# Substitutions in an antibody Fv against a Roseococcus RelE/StbE toxin

The surface this antibody covers on its target, an addiction module RelE/StbE family toxin from Roseococcus, combines one face of a helix, the neighboring strands, a loop and the C-terminal end. It offers aromatic rings and aliphatic side chains interspersed with arginines. All structures and outcomes here come from a prediction model, not from measurement, and real binding may differ.

Target: MSGELPVHWSPAALRDLDGVLAYLTAQNPLAAERLVEEILDASDSLATLAHRGKPGRVPGTREMLTDRPYVLVYRVEEGQGVRVLRLWHAAIIR

Starting Fv: VH: EVQLVQSGAEVKKPGESLNISCKASGYTFTDYLIAWVRQLPGKGLEWMGIIDPLESFIRYSPSFQGQVTISADKSISTAYLQWRSLKASDSAVYYCARVIPGGIGFDLWGRGTLVTVSS VL: QSVLTQPPSVSGAPGQRVTISCAGSSSNVGLSDSVYWYQQLPGTAPKLLIYGKNNRPSGVPDRFSGSKSGTSASLAITGLQAEDEADYYCQSLLYKDGSQIVFGTGTKVTVL

Heavy-chain and light-chain residues carry the prefixes H: and L:, and target residues have none. Numbering is sequential along each chain. Each design is made from, and compared with, the best one so far, called the parent.

## L:V29I

L:V29I leaves the calculated outcome essentially unchanged. Neither valine nor the longer isoleucine makes a steady target contact from this CDR-L1 position, so the parent stays.

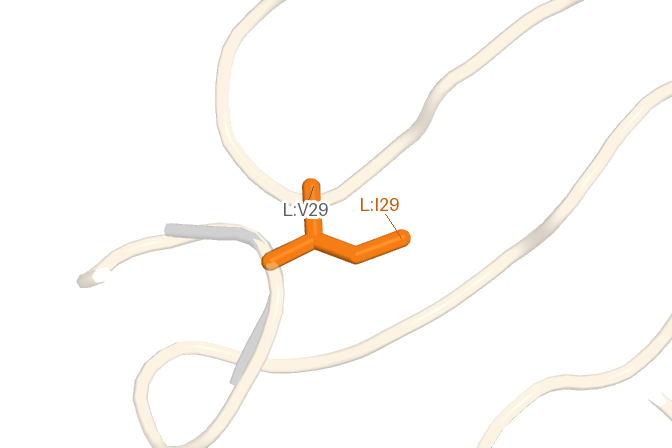
L:V29I has no target residue near enough to draw; close-ups show old side chains in gray, new ones in orange and target residues in blue. Dashes in these pictures mark polar contacts in a single prediction; the discussion ignores those that don't recur across predictions.

## L:S34L

The calculation disfavors L:S34L. In CDR-L1, serine hydrogen-bonds to Y23 on the target helix. Leucine gives up that bond and lies against Y23 and H89, while L:K53 gains a backbone hydrogen bond to Q27. Nonpolar contact seems a poor replacement for a polar partner here.

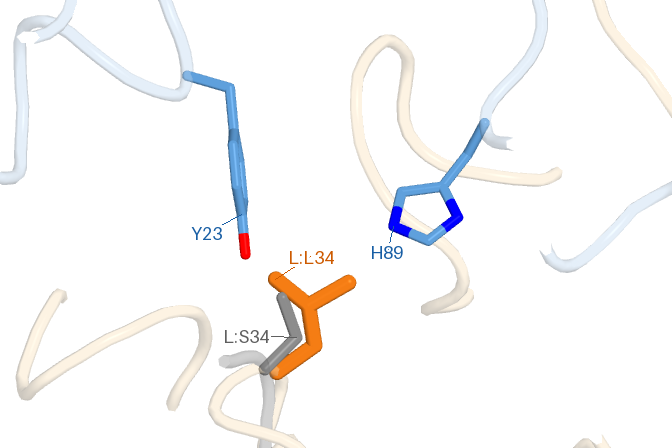
L:S34L with Y23 and H89.

## H:G102A

H:G102A is strongly disfavored. This CDR-H3 glycine hydrogen-bonds to Y70 through its backbone, and with alanine the model finds no reliable binding arrangement. Even a methyl group may crowd the site, or the loop may need a backbone shape that only glycine adopts easily.

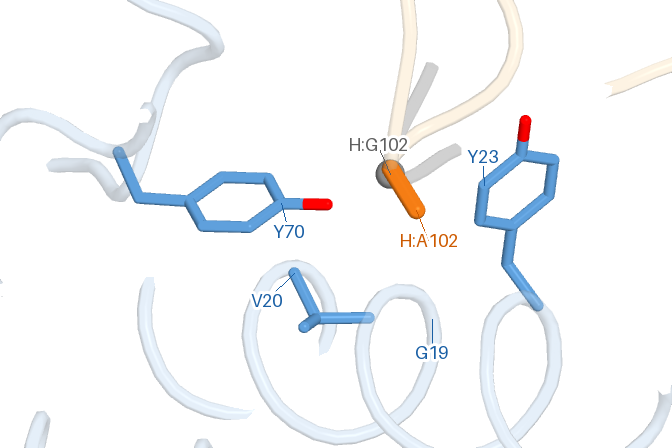
H:G102A with G19, V20, Y23 and Y70.

## H:I100Y and L:G98P

Together, H:I100Y and L:G98P are strongly disfavored. Tyrosine in CDR-H3 rests on Y23 as isoleucine does, proline in CDR-L3 only grazes R94 as glycine does, and H:I50 gains contact with I92. These contacts do not explain the loss, and either substitution could be responsible.

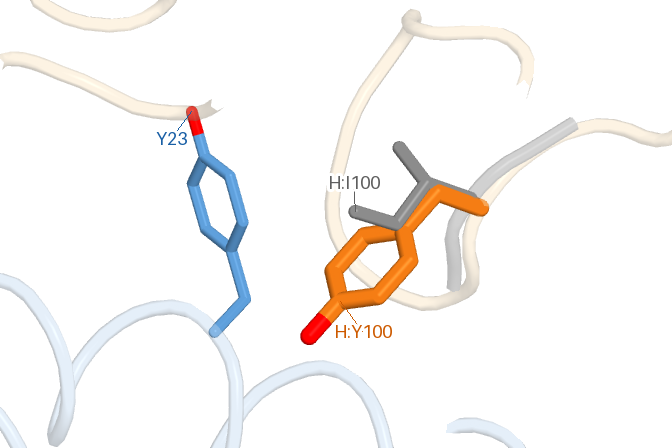
H:I100Y with Y23.

## H:L33V and L:G98E

The calculation is indifferent to H:L33V combined with L:G98E. Valine in CDR-H1 keeps leucine's contact with I92 and adds W88, while glutamate replaces a glancing contact with R94 by a salt bridge to R57. H:T30 also gains a backbone hydrogen bond to R86, and H:I50 meets I92. Extra contacts need not mean a better design, and the pair is not kept.

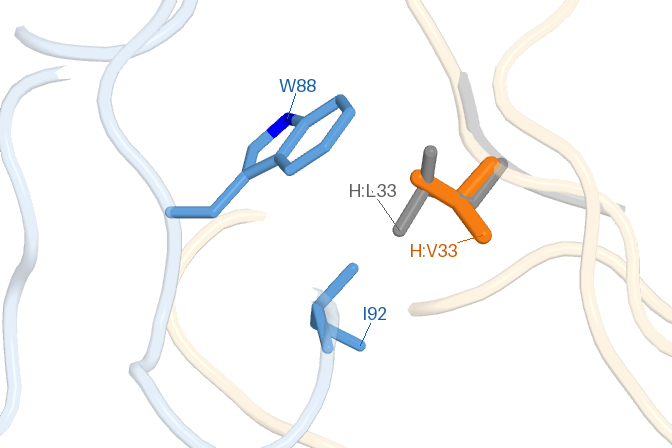
H:L33V with W88 and I92.

## L:L93E

L:L93E is neither favored nor disfavored. Glutamate in CDR-L3 sits against A91 just as leucine does, and H:I104 picks up A91 and I92. The position appears to tolerate a negative charge without profiting from it.

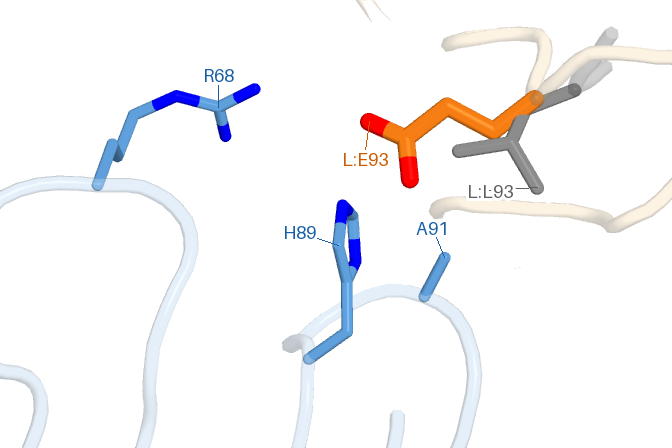
L:L93E with R68, H89 and A91.

## H:G102I

The calculation strongly disfavors H:G102I. The parent's backbone bond to Y70 gives way to a complex that cannot be modelled with confidence. As with alanine, crowding or backbone strain is plausible, and a branched side chain could aggravate both.

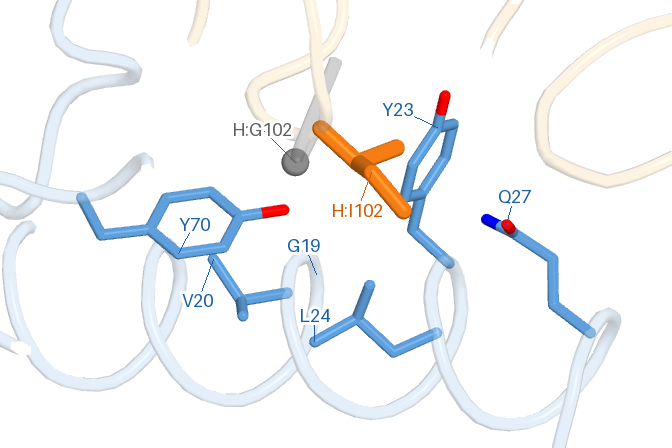
H:G102I overlaid on the parent's pose, with G19, V20, Y23, L24, Q27 and Y70.

## L:N55H

L:N55H makes little difference to the calculation. Histidine in CDR-L2 takes over asparagine's contact with A26, and the ring brings no evident benefit. Hydrogen bonds appear elsewhere, from the H:T30 backbone to R86 and from H:D52 to W88, but the parent stays.

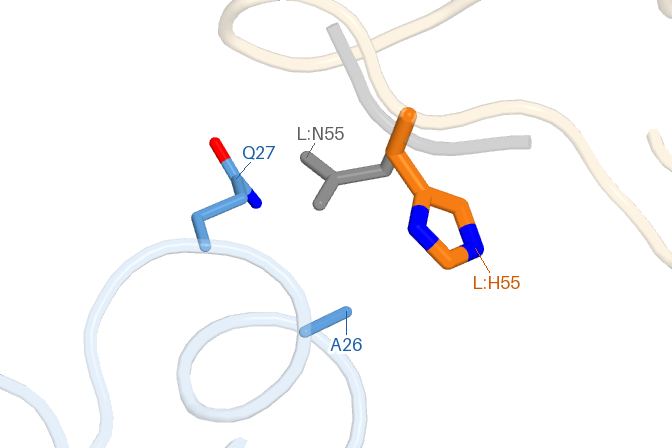
L:N55H with A26 and Q27.

## H:I100G

H:I100G is heavily disfavored. It removes the side chain that leans on Y23, and no dependable placement of the antibody emerges. Isoleucine probably supplies a well-fitting hydrophobic surface and helps hold CDR-H3 in shape.

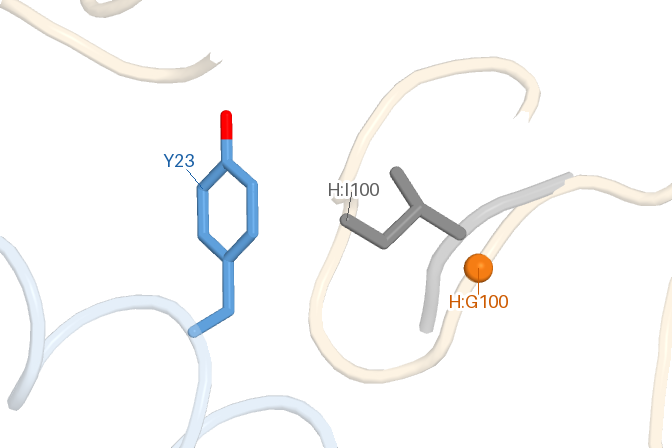
H:I100G overlaid on the parent's pose, with Y23.

## H:T30D and L:G52W

Combining H:T30D with L:G52W is strongly disfavored. Aspartate in CDR-H1, like threonine, hardly reaches R86. In CDR-L2, glycine skims Y23 and Q27, whereas tryptophan skims L24, Q27 and Y70. L:N54 gains a hydrogen bond to Q27, but L:S34 and L:Y36 lose theirs to Y23, and L:N55 leaves A26. The bulky ring may displace the light chain from the helix, although the pairing leaves the cause unproven.

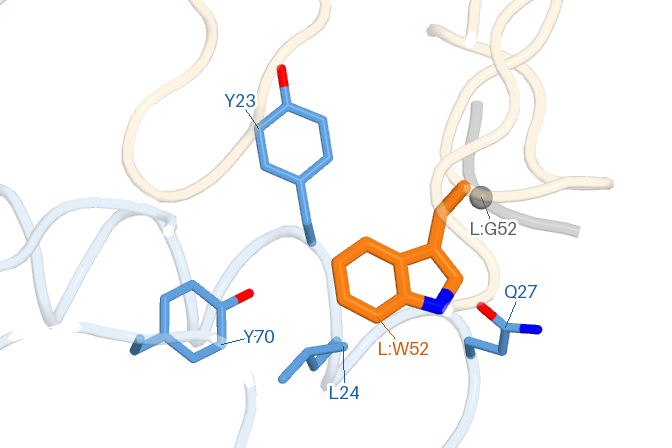
L:G52W with Y23, L24, Q27 and Y70.

## L:Y36P

The calculation weighs heavily against L:Y36P. This CDR-L1 tyrosine both stacks against Y23 and hydrogen-bonds to it; with proline, the antibody's placement becomes uncertain. Proline has neither an aromatic ring nor a hydroxyl, and may also distort the backbone.

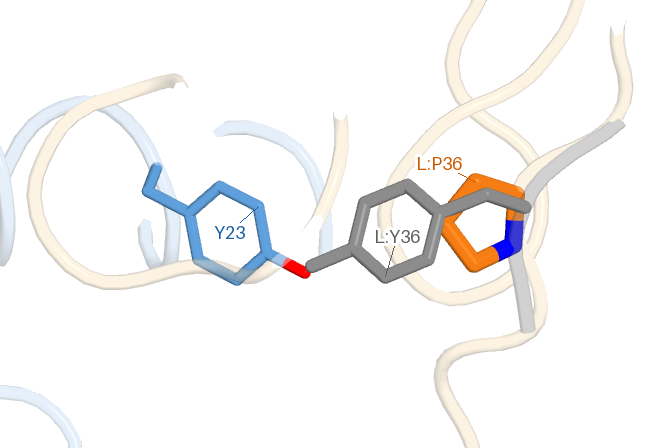
L:Y36P overlaid on the parent's pose, with Y23.

## H:G103Y

H:G103Y is strongly disfavored. The CDR-H3 glycine lies just within reach of Y23 and H89, and tyrosine yields no trustworthy complex. A residue with little contact may still matter because it leaves room or lets a loop turn.

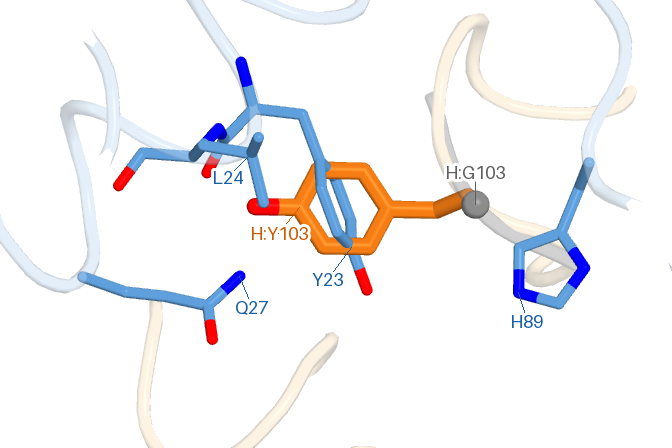
H:G103Y overlaid on the parent's pose, with Y23, L24, Q27 and H89.

## L:S34E

L:S34E is favored by the calculation and becomes the parent. Serine hydrogen-bonds only to Y23, whereas glutamate bonds to both Y23 and H89 and also lies along the tyrosine. Leucine reaches the same residues and fares worse, which suggests that reach must come with hydrogen-bond acceptors. The H:T30 bond to R86, the H:D52 bond to W88 and the H:I50 contact with I92 also appear, though each occurs in neutral designs too.

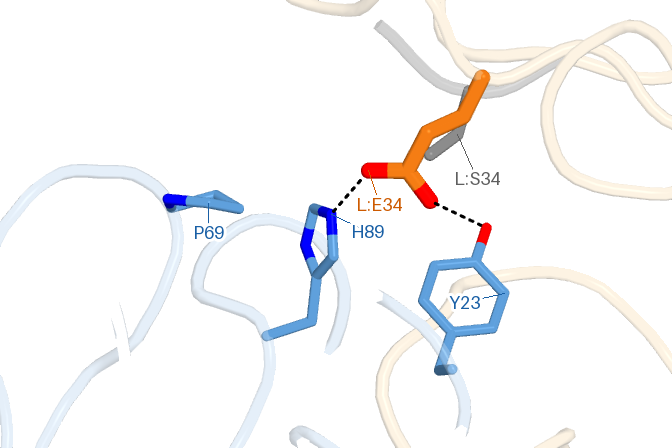
L:S34E with Y23, P69 and H89.

## H:L54E

The calculation disfavors H:L54E. Leucine in CDR-H2 rests against R86, but glutamate scarcely touches it and forms no salt bridge. L:E34 also loses its packing against Y23. Arginine has a sizeable surface to pack against, and covering it seems more useful here than adding an opposite charge.

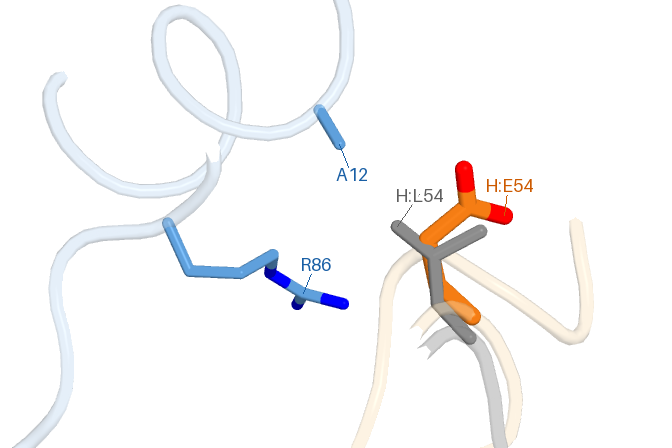
H:L54E with A12 and R86.

## H:E55L and H:I104V

The pair H:E55L and H:I104V is favored and becomes the parent. In CDR-H2, glutamate touches R86 without a salt bridge, while leucine nestles against V58, R86 and W88. In CDR-H3, valine preserves isoleucine's contact with H89. L:E34 stops packing against Y23 but keeps its hydrogen bonds. Better hydrophobic coverage by leucine is a plausible explanation, though neither substitution is tested alone.

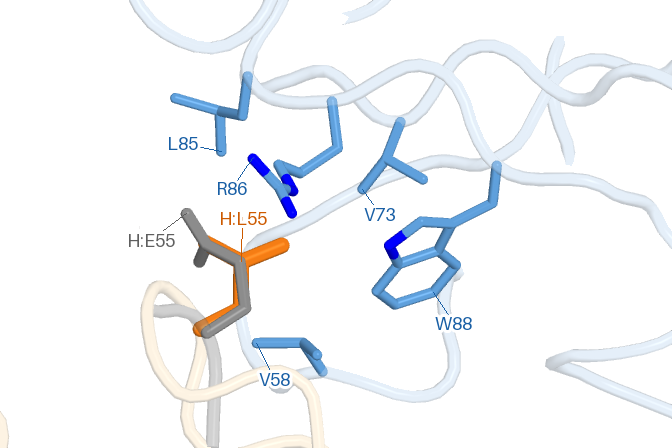
H:E55L with V58, V73, L85, R86 and W88.

## H:G102F and L:L93R

H:G102F together with L:L93R is strongly disfavored. Phenylalanine presses on V20 and Y70 in place of glycine's backbone bond, while arginine retains leucine's contact with A91. L:N55 gains Q27, but H:P101 leaves G19, and both L:E34 and L:Y36 lose their hydrogen bonds to Y23. The other substitutions at H:G102 make phenylalanine the likelier cause, though arginine may contribute.

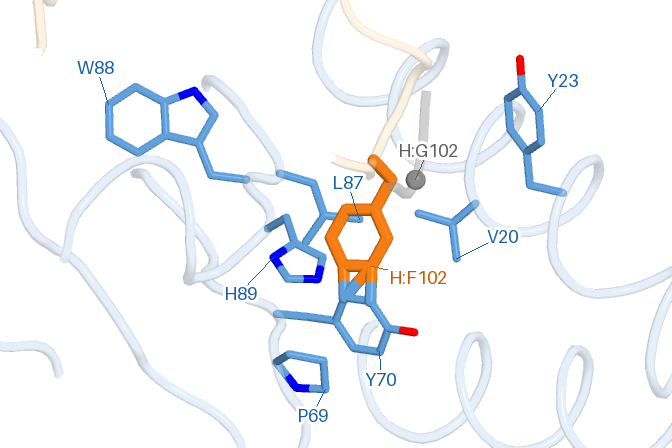
H:G102F with V20, Y23, P69, Y70, L87, W88 and H89.

## H:D52F and H:G103S

The calculation strongly disfavors H:D52F with H:G103S. In the parent, the CDR-H2 aspartate forms a salt bridge with R86 and both touches and hydrogen-bonds to W88, while the glycine brushes Y23 and H89. The new design has no reliably predicted arrangement. Phenylalanine cannot make those polar bonds, and serine alters a glycine that already appears sensitive, so either could account for the result.

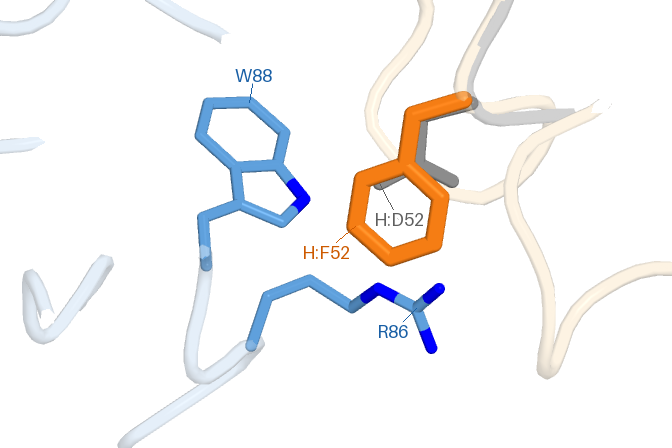
H:D52F overlaid on the parent's pose, with R86 and W88.

## The resulting Fv

The best design carries L:S34E, H:E55L and H:I104V. The calculation strongly favors it over the starting Fv and models its interface with confidence.

Final Fv: VH: EVQLVQSGAEVKKPGESLNISCKASGYTFTDYLIAWVRQLPGKGLEWMGIIDPLLSFIRYSPSFQGQVTISADKSISTAYLQWRSLKASDSAVYYCARVIPGGVGFDLWGRGTLVTVSS VL: QSVLTQPPSVSGAPGQRVTISCAGSSSNVGLSDEVYWYQQLPGTAPKLLIYGKNNRPSGVPDRFSGSKSGTSASLAITGLQAEDEADYYCQSLLYKDGSQIVFGTGTKVTVL

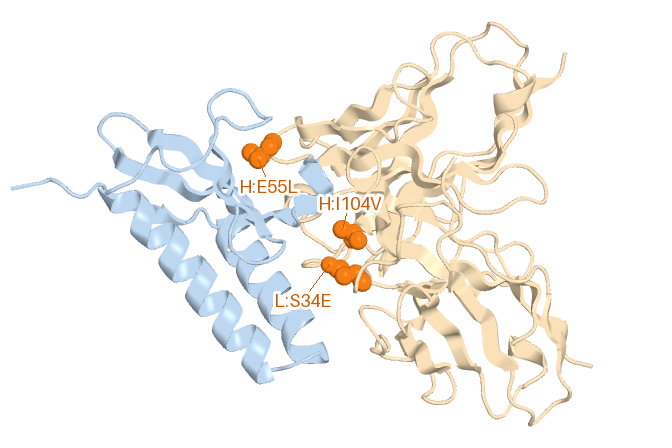
The final complex, with the target pale blue, the binder pale orange and side chains that differ from the start as orange spheres.

## What this target wants from a binder

Around Y23 and H89, the predictions favor hydrogen-bonding partners alongside close packing: glutamate at L:34, tyrosine at L:36 and isoleucine at H:100. They favor glycine at H:102, whose backbone meets Y70, and at H:103. Valine at H:104 suffices against H89.

On the strand and loop side, the preferred model uses H:D31 and H:D52 for salt bridges to R15 and R86. Hydrophobic H:L54, H:L55 and H:F57 together cover V58, R86 and W88, while H:L33, H:I50 and H:R59 hold the C-terminal end.

The predictions discourage side chains on the CDR-H3 glycines, stripping away the partners of Y23, and placing an acid at H:54 merely because an arginine is near. Bulky rings at H:52 and L:52 are also suspect, although they appear only in paired substitutions. The changes tried alone at L:29, L:55 and L:93 bring no predicted gain.